# Meeting an acidic edge: a nanobody against a gamma-glutamylcyclotransferase family protein

The most distinctive residue of this site is a glutamate sitting in a loop just past the end of a helix. Two more glutamates lie close before it in the chain, so this edge of the protein is strongly acidic. The target is a gamma-glutamylcyclotransferase family protein from Solidesulfovibrio, and the binder is a nanobody, a single antibody domain that reaches its target mostly through three loops, CDR1, CDR2 and CDR3.

The structures and the outcomes below are all model predictions, and experiments might show something different.

Target sequence: MVLLYNFFARKRAAESAEGQPGQAGPEATAAGDGSSHVFVYGTLRRGFSNHRFLAGARFVGPGRTVDAHGLYLEAGIPYLAAGEGRYPVIGEVYAVDAAILASLDELEEHPRVYTRRPALIVLGDGRRLTAWVYFANEPQGAPLASGDFADAGGVSSKSGPANSEDNAPD

Starting nanobody: QVQLVESGGALVQPGGSLRLSCAASGFTVSDNPMRWYRQAPGKEREWVAGMRPGASIKSYEDSVKGRFTISRDDARNTVYLQMNSLKPEDTAVYYCNVFLGQNYWGQGTQVTVSS

Backbone model:
């Protein structure tokens, strides 16, 4: 049982045959165990400052967006600009429960600053799935040359001689 | 140990101005989204303004755009809300907020706009 490119297409076809189009919105990102897939490309990635907000989430795998977008960097914070055609965006997919998803929405100030939308992701092992992605409403800062936030020298949560891997305030 | 302490609330006449302060400790304001909320009598708490990490990204609820300005002083670890052209409907308790895995709130500061 693999969530591939055709998962989203099969769900849409079934909805068209049975009822009204458009009922598959948030459910299109479902992981099949009551959780949702989220694709993270910035400070929520492993090794970066906000990764702790994914504590308890199940890591699904590394991945990239199927569609090409743009990344901008301002004050160490990436802003994903939808549909700019520059590159696939590199990141990680997690399965999150409703509580974690709500926490991410608070952190990202959805929908006032970022808008969470479904997007097709190809995992490092070739599987495809639909995941929630936080797109910036108004991208800020300088454009990045690549779709990998790690290449841009983002916020280094691993620097420092002490327990910087634990990003919780003391 | 995370602490937010608001101050600056007062009674003012319509058209007046106030500056609210939120002194933060236990975390760095420049690294976190900082927000102001307000709660009027008999209403739910509502978001008013927010400031993203870094210097320039600010957002406002529609009814306060052009009248309120959020800012911060990183050296003092303090966030401000400059409130101009105040109206009676701005009367509320104003709260400073940060989300660090859970929401943290200050005690609030009362703003009353009345003639």
């Amino acid at each position: 049982m693999v969530l591939l490119y055709n998962f989203f297409a099969r769900k849409r076809a079934a909805e068209s045959a049975e009822g009204q189009p458009g009922q598959a919105g948030p459910e299109a990102t479902a992981a099949g165990d009551g959780s949702s897939h989220v694709f993270v490309y910035g400070t929520l990635r492993r090794g970066f400052s906000n990764h702790r907000f994914l504590a308890g989430a199940r890591f699904v795998g590394p991945g990239r967006t199927v569609d090409a977008h743009g990344l901008y960097l301002e004050a160490g914070i990436p802003y994903l600009a939808a549909g700019e055609g520059r590159y696939p965006v590199i990141g990680e997919v997690y399965a999150v429960d409703a509580a974690i998803l709500a926490s991410l929405d608070e952190l990202e100030e959805h929908p006032r600053v970022y808008t969470r939308r479904p997007a097709l992701i190809v995992l490092g092992d070739g599987r495809r799935l639909t995941a929630w992605v936080y797109f910036a409403n108004e991208p800020q800062g300088a454009p990045l040359a690549s779709g990998d936030f790690a290449d841009a020298g983002g916020v280094s949560s691993k620097s420092g001689p002490a327990n910087s891997e634990d990003n919780a305030p003391d | 140990q995370v602490q937010l302490v608001e101050s600056g609330g007062a009674l003012v006449q319509p058209g007046g101005s106030l500056r609210l302060s939120c002194a933060a400790s236990g975390f760095t304001v420049s690294d976190n989204p900082m927000r102001w909320y307000r709660q009027a009598p008999g209403k739910e708490r509502e978001w008013v303004a927010g400031m993203r990490p870094g210097a320039s990204i600010k957002s406002y609820e529609d009814s306060v755009k052009g009248r309120f300005t959020i800012s911060r002083d990183d050296a003092r670890n303090t966030v401000y809300l400059q409130m101009n052209s105040l109206k009676p409907e701005d009367t509320a308790v104003y709260y400073c907020n940060v989300f660090l895995g859970q929401n943290y709130w200050g005690q609030g500061t009362q703003v009353t706009v009345s003639s």

Residues are numbered sequentially along each chain, not by an antibody scheme. The distinctive glutamate is target Glu109, and its acidic neighbours are Glu106 and Glu108. Around them lie greasier surfaces: Phe53, Leu107 and Val113, with Ile77 and Tyr79 on nearby strands. In the starting pose, three binder residues that no round touched sat at this site: Trp47 against target Arg112, Pro53 against Ile77, and Ile57 against Tyr79 and Gln140.

Each round made one or more replacements in the working design, the best version so far.

## F27A and L100V

The first round shortened two binder side chains, Phe27 in CDR1 to alanine and Leu100 in CDR3 to valine. The pair was expected to hurt badly, so the starting design remained the working design. Phe27 had no lasting contact with the target, and Leu100 only grazed target Arg52 and Phe53. The model settled on no reliable pose for the variant, and such slim contacts don't explain so large a loss.

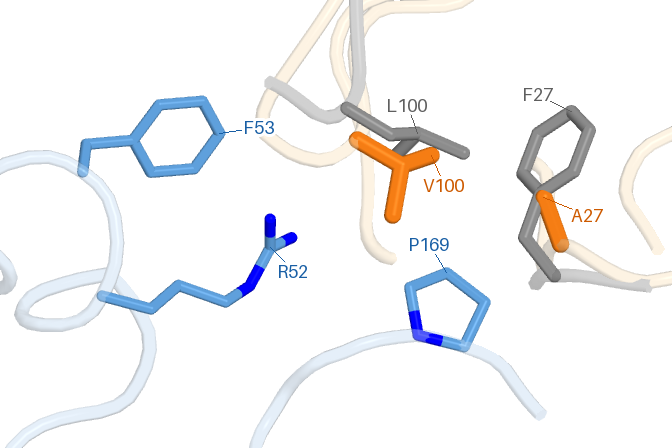
L100V and F27A, with the old side chains in gray, the new ones in orange and target residues, including Arg52 and Phe53, in blue. Throughout, dashed lines are the polar contacts of just the one model drawn; a bond that most other predictions lack is treated as absent in the text.

## G26M and G101T

Here two glycines gained side chains: Gly26 in CDR1 became methionine and Gly101 in CDR3 became threonine. Together they were expected to hurt, and neither was kept. Gly26 had not been touching the target, while Gly101 lightly brushed Phe53. With no dependable pose to read, the cause stays open, and the two replacements can't be told apart.

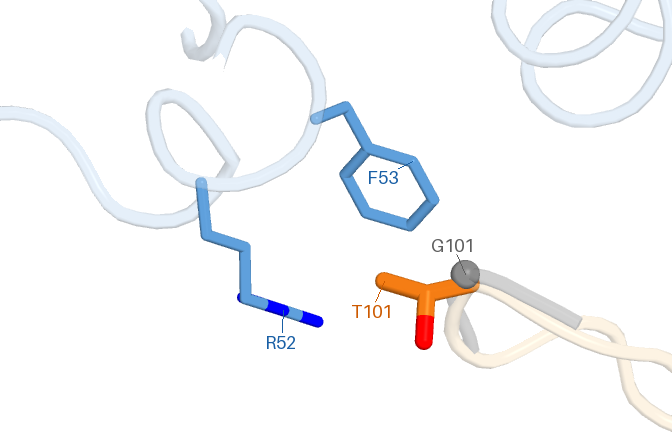
G101T beside target residues Arg52 and Phe53.

## R35L, L100E and G101D

This round swapped CDR1's Arg35 for leucine and put acids at two CDR3 positions, Leu100 to glutamate and Gly101 to aspartate. The trio was expected to hurt severely and was dropped. Arg35 had been forming salt bridges with Glu106 and Glu109 and a hydrogen bond to the backbone of Glu106. Removing a positive charge and adding two negative ones probably suits an acidic surface poorly, though the round can't say which replacement mattered most.

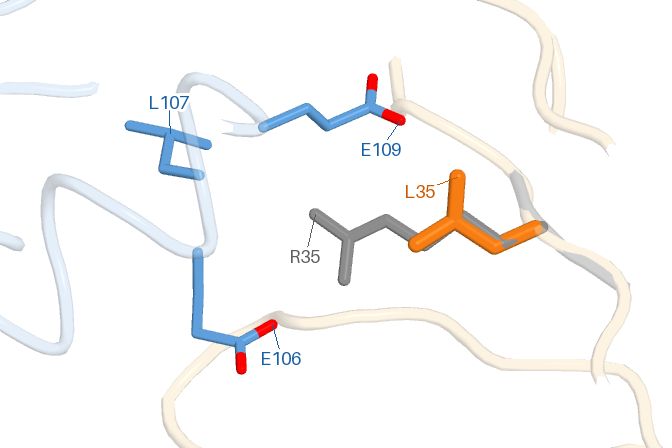
R35L facing target residues Glu106, Leu107 and Glu109.

## R52Q

Binder Arg52, in CDR2, became glutamine, the round's only replacement. It was expected to hurt a great deal, and the arginine stayed. That arginine had made salt bridges with Glu108 and Glu109, hydrogen-bonded to the backbone of Leu107 and rested against Val113. Glutamine is polar but uncharged, so the likely cost is the lost attraction to the glutamates. The prediction gave no trustworthy pose to confirm it.

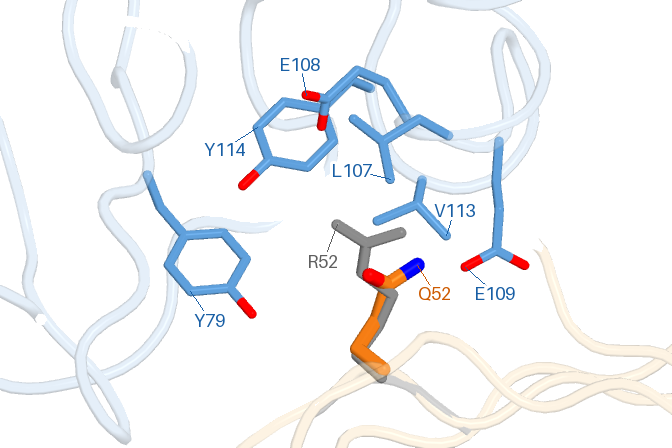
R52Q near target residues Glu108, Glu109 and Val113.

## R52W

The same arginine was next replaced by tryptophan, large and aromatic. This too was expected to hurt heavily, leaving the working design unchanged. Tryptophan offers plenty of surface for a neighbour like Val113 but has no charge for Glu108 or Glu109. That missing charge is a plausible reason, although the variant's own contacts could not be read with any confidence.

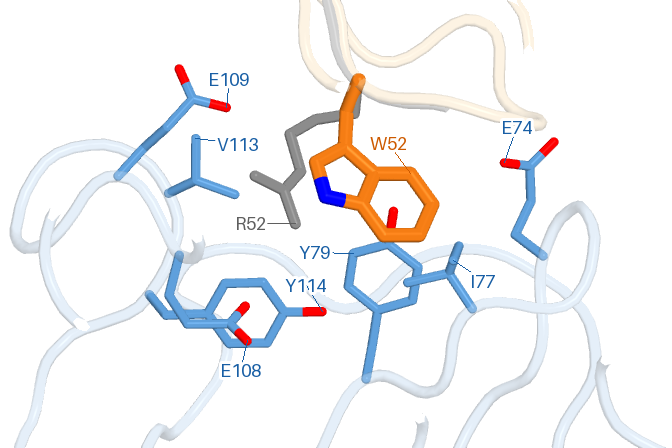
R52W among target residues Tyr79, Glu108, Glu109 and Val113.

## R35N

Arg35 in CDR1 returned, this time alone, as asparagine. The replacement was expected to hurt, and it was not carried forward. Asparagine is shorter than arginine and carries no charge, so it could not rebuild the salt bridges to Glu106 and Glu109. That probably accounts for the loss, even though the new pose was too uncertain to inspect.

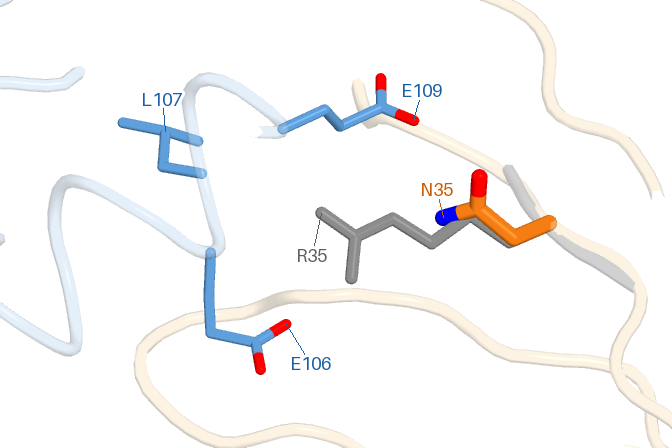
R35N beside target residues Glu106, Leu107 and Glu109.

## F27Y, G50T and F99L

Three positions changed at once: Phe27 in CDR1 to tyrosine, Gly50 in CDR2 to threonine and Phe99 in CDR3 to leucine. The combination was expected to hurt strongly, and all three were discarded. Only Phe99 had been in firm contact, nestling against Phe53, Ser103, Glu106 and Leu107. Leucine is smaller and lacks the aromatic ring, which may have weakened that patch, but the other two replacements could share the blame.

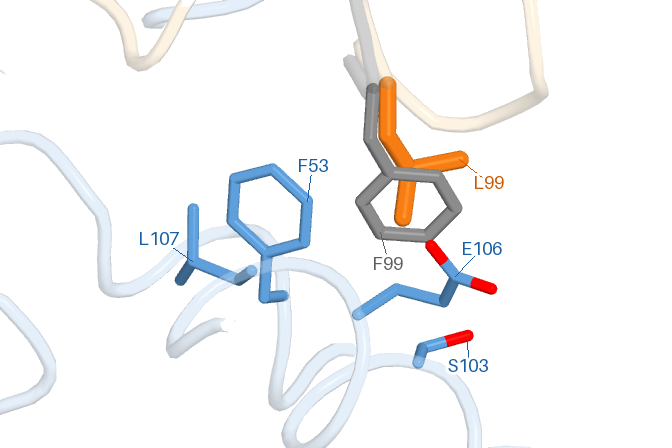
F99L against target residues Phe53, Ser103, Glu106 and Leu107.

## G101L

CDR3's Gly101 was replaced by leucine, with nothing else altered. This was expected to help, and leucine joined the working design. Glycine, with no side chain, had only skimmed target Phe53. Leucine lay firmly against it, and the added greasy surface next to an aromatic ring is the likely source of the gain.

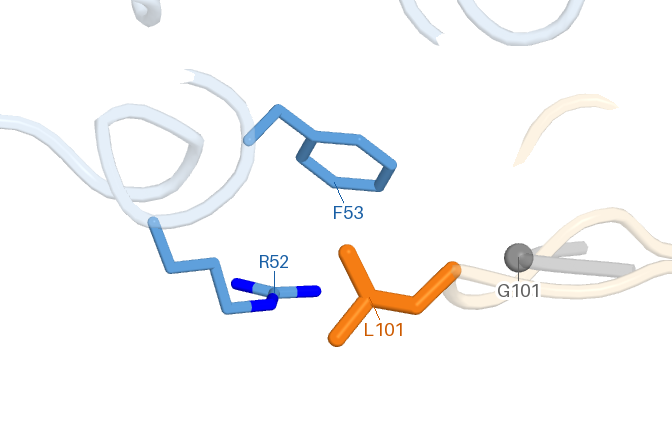
G101L beside target residues Arg52 and Phe53.

## P33S

Pro33 in CDR1 became serine. The replacement was expected to help, and it was carried forward. Proline had just grazed Leu107 and Glu109, whereas serine formed a hydrogen bond with Glu109. The pose moved as well: Leu101 now also leaned on target Arg52, while binder Arg52 gave up its hydrogen bond to Leu107's backbone and its salt bridge with Glu108. The new polar contact presumably outweighed those losses.

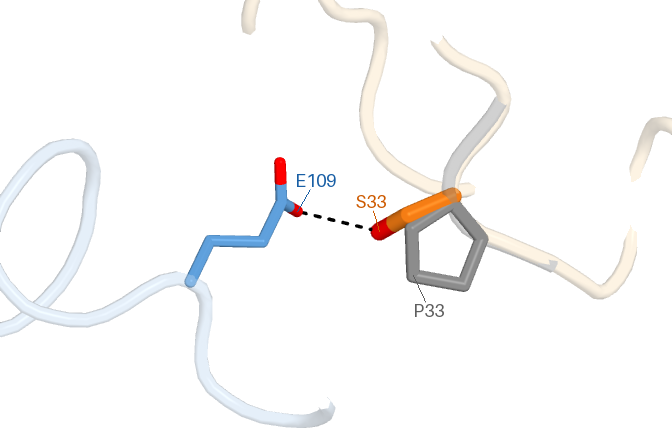
P33S at target residue Glu109.

## S56T, F99M and L101P

Ser56 in CDR2 became threonine, and in CDR3 Phe99 became methionine and Leu101 became proline. The set was expected to hurt, so the working design kept its serine, phenylalanine and leucine. Methionine still touched Phe53 and Glu106 but lost Ser103 and Leu107. Proline kept Phe53 but lost target Arg52, and Thr56 held nothing steadily. As the pose shifted, Arg35's salt bridge with Glu109 also broke. The thinner contact fits the loss, without singling out a culprit.

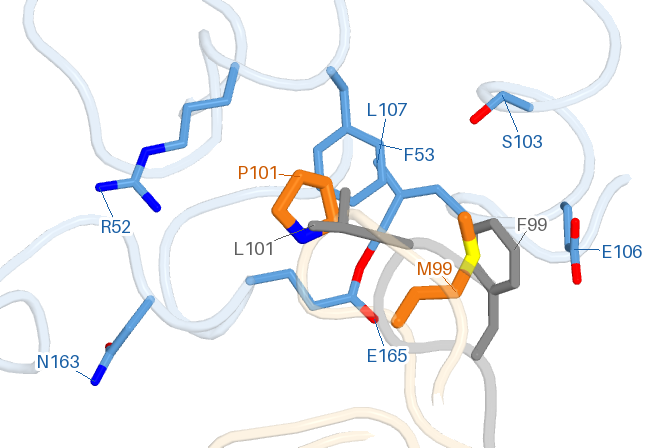
F99M and L101P near target residues Arg52, Phe53, Glu106 and Leu107.

## D31P, N32H and N103H

Two neighbours in CDR1 changed, Asp31 to proline and Asn32 to histidine, along with CDR3's Asn103 to histidine. The trio was expected to help, and all three were kept. Positions 31 and 32 made no lasting contact before or after. At 103, histidine kept asparagine's hydrogen bond to Glu106 and also rested against that residue, perhaps because its ring is larger. Arg35 lost its salt bridge with Glu109 as the pose shifted, so the contacts explain the gain only in part.

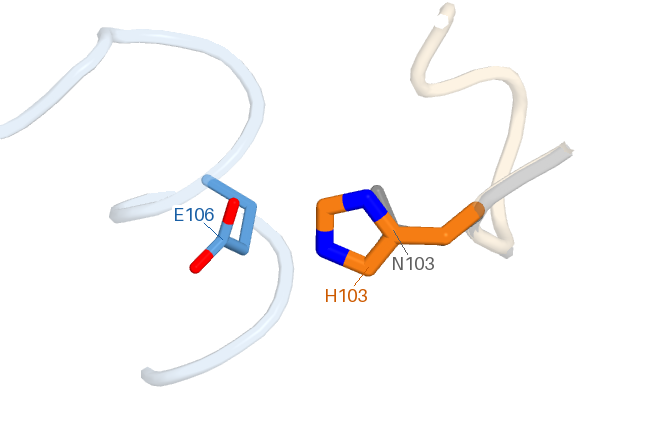
N103H at target residue Glu106.

## R52L

Binder Arg52 came up again, now as leucine. It was expected to hurt sharply, and arginine was retained. By this stage the arginine was hydrogen-bonded to Tyr79, paired with Glu109 and packed on Val113. Leucine could in principle serve Val113, but it can neither hydrogen-bond through its side chain nor answer Glu109's charge, a likely reason for the drop. No firm pose emerged.

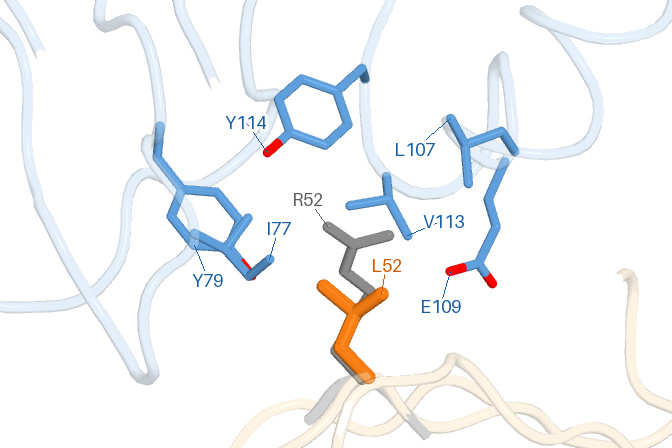
R52L near target residues Tyr79, Glu109 and Val113.

## F99V

Phe99 in CDR3 was replaced by valine, this time with no companions. The change was expected to hurt drastically, and phenylalanine stayed. The ring had been covering Phe53, Ser103, Glu106 and Leu107 together. Valine is much smaller and not aromatic, so it probably can't fill the same space, though the model offered no reliable pose for it.

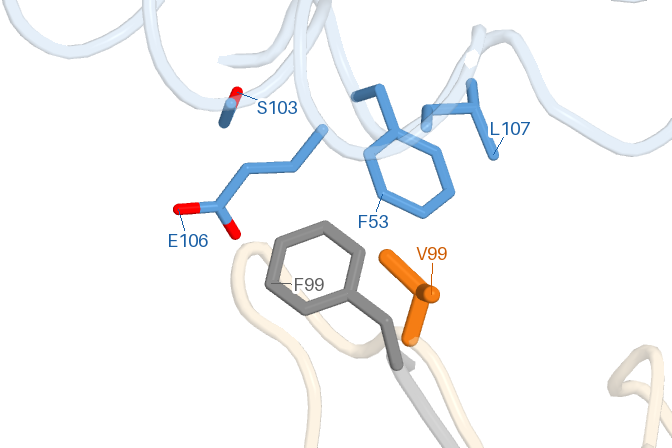
F99V against target residues Phe53, Ser103, Glu106 and Leu107.

## V29I and A55R

Val29 in CDR1 became isoleucine and Ala55 in CDR2 became arginine. The pair was expected to help, and both entered the working design. Neither Val29 nor Ile29 held on to the target, and position 55 merely brushed Glu74 with either residue. An arginine close to a glutamate could be favourable through charge, but the shifted pose showed no firm contact there. The gain remains unexplained and belongs to the pair.

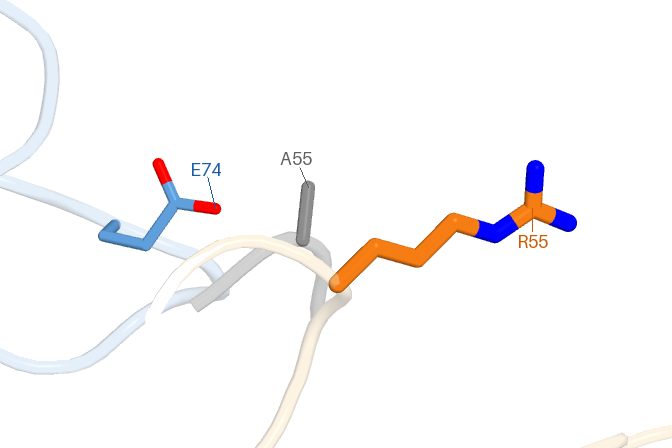
A55R near target residue Glu74.

## S33V, F99V and L101Y

Ser33 in CDR1 became valine, while in CDR3 Phe99 became valine and Leu101 became tyrosine. Together they were expected to hurt greatly, and none was adopted. Valine's side chain cannot make Ser33's hydrogen bond to Glu109, and it is too small to match Phe99's broad contact. Either could contribute; the effect of tyrosine at 101 can't be separated, and the pose was unresolved.

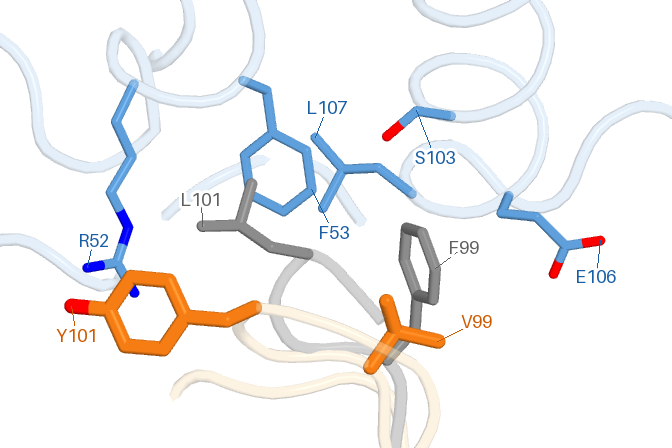
F99V and L101Y near target residues Arg52, Phe53, Glu106 and Leu107.

## L100S

Leu100 in CDR3 was replaced by serine. The swap was expected to make little difference, so the working design kept its leucine. Leu100 had no steady partner, while Ser100 hydrogen-bonded to target Arg52, and His103 settled against Glu106. Those additions brought no predicted advantage, and the contacts don't show what offset them.

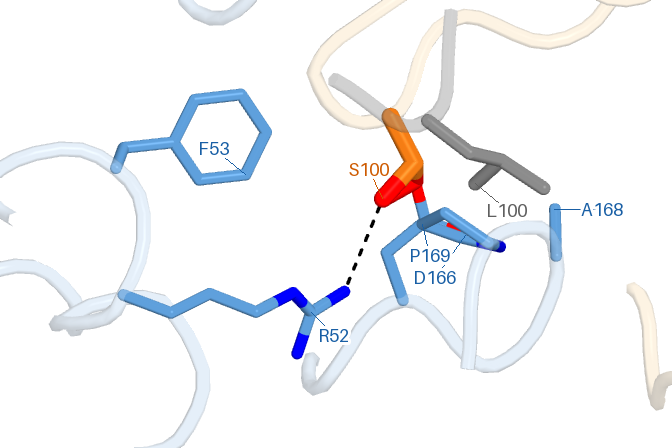
L100S near target residues Arg52 and Phe53.

## R52K

Lysine, the other long and positively charged side chain, took the place of binder Arg52. It was expected to hurt, and arginine remained. Lysine preserved the salt bridge with Glu109 and the packing on Val113, and His103 even gained packing on Glu106. The hydrogen bond to Tyr79 was gone, however, which may be what made lysine the poorer fit.

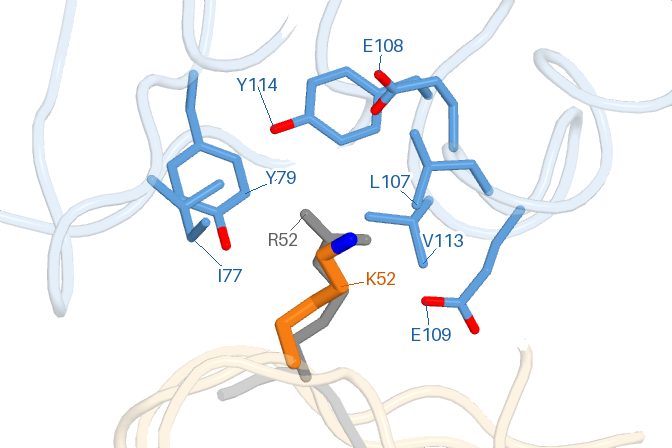
R52K among target residues Tyr79, Glu109 and Val113.

## R52H

The last round placed histidine at binder position 52. It was expected to hurt badly, and it was not kept. Histidine held the hydrogen bond to Tyr79 and packed on Tyr79 and Val113. Elsewhere, Ser33 packed on Glu109, Ile57 reached Val113, and Ser56 exchanged its hydrogen bond to Glu74 for one to Gln140. The salt bridge with Glu109 was missing, and losing that charge pairing probably outweighed the rest.

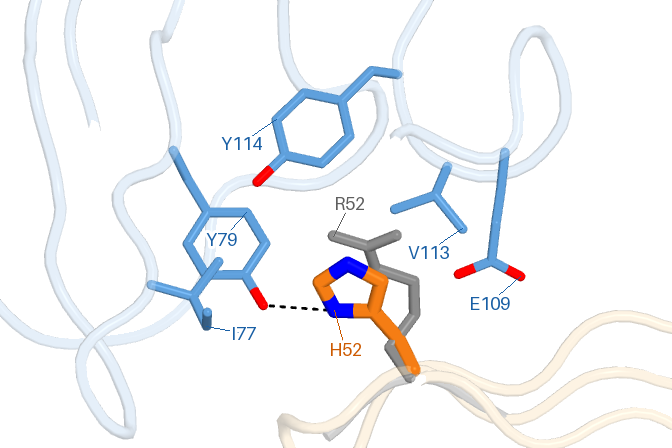
R52H among target residues Tyr79, Glu109 and Val113.

## The final design

The working design after V29I and A55R was the best overall. It also carries G101L, P33S, D31P, N32H and N103H, and it is predicted to bind far better than the starting nanobody. Whether it binds in reality is unknown.

Final nanobody: QVQLVESGGALVQPGGSLRLSCAASGFTISPHSMRWYRQAPGKEREWVAGMRPGRSIKSYEDSVKGRFTISRDDARNTVYLQMNSLKPEDTAVYYCNVFLLQHYWGQGTQVTVSS

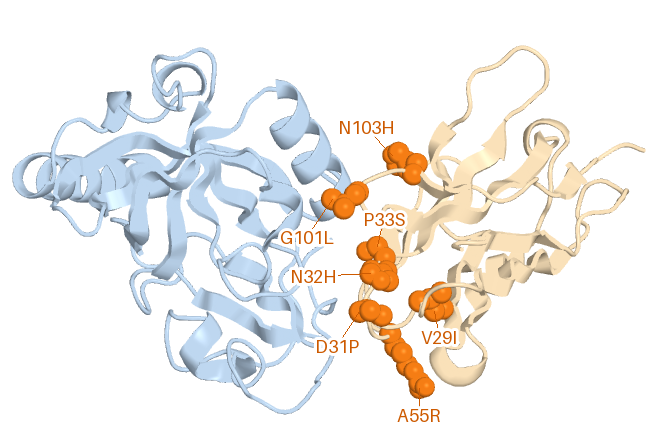
The whole final complex, with the target in pale blue, the binder in pale orange and the side chains that differ from the start as orange spheres.

## What this target wants from a binder

The predictions favor positive charge facing the glutamates. Position 52 is the clearest case: glutamine, tryptophan, leucine and histidine were each expected to hurt badly on their own, and lysine less so. Arginine is the residue to keep there, for its charge and its hydrogen bond. Arginine is also favored at 35, where asparagine alone was expected to hurt; leucine was tried only in company.

Position 99 calls for a large aromatic side chain over Phe53 and Leu107. Valine alone was expected to hurt severely, and leucine and methionine fared poorly within groups. At 101, leucine alone was expected to help by covering Phe53. Threonine, aspartate, proline and tyrosine all appeared in losing groups, so the case against each is weaker.

Near Glu109, a small polar serine at 33 is favored over proline. Histidine at 103 keeps a hydrogen bond to Glu106, but its benefit can't be separated from that of its two companions. Position 100 accepted serine without gain. Trp47, Pro53 and Ile57 complete the predicted interface but were never varied.

What to avoid, above all, is giving up the arginines that face the acidic edge or shrinking the aromatic residue at 99. Adding acids beside those glutamates also looks unwise, though that was tested only alongside the loss of Arg35.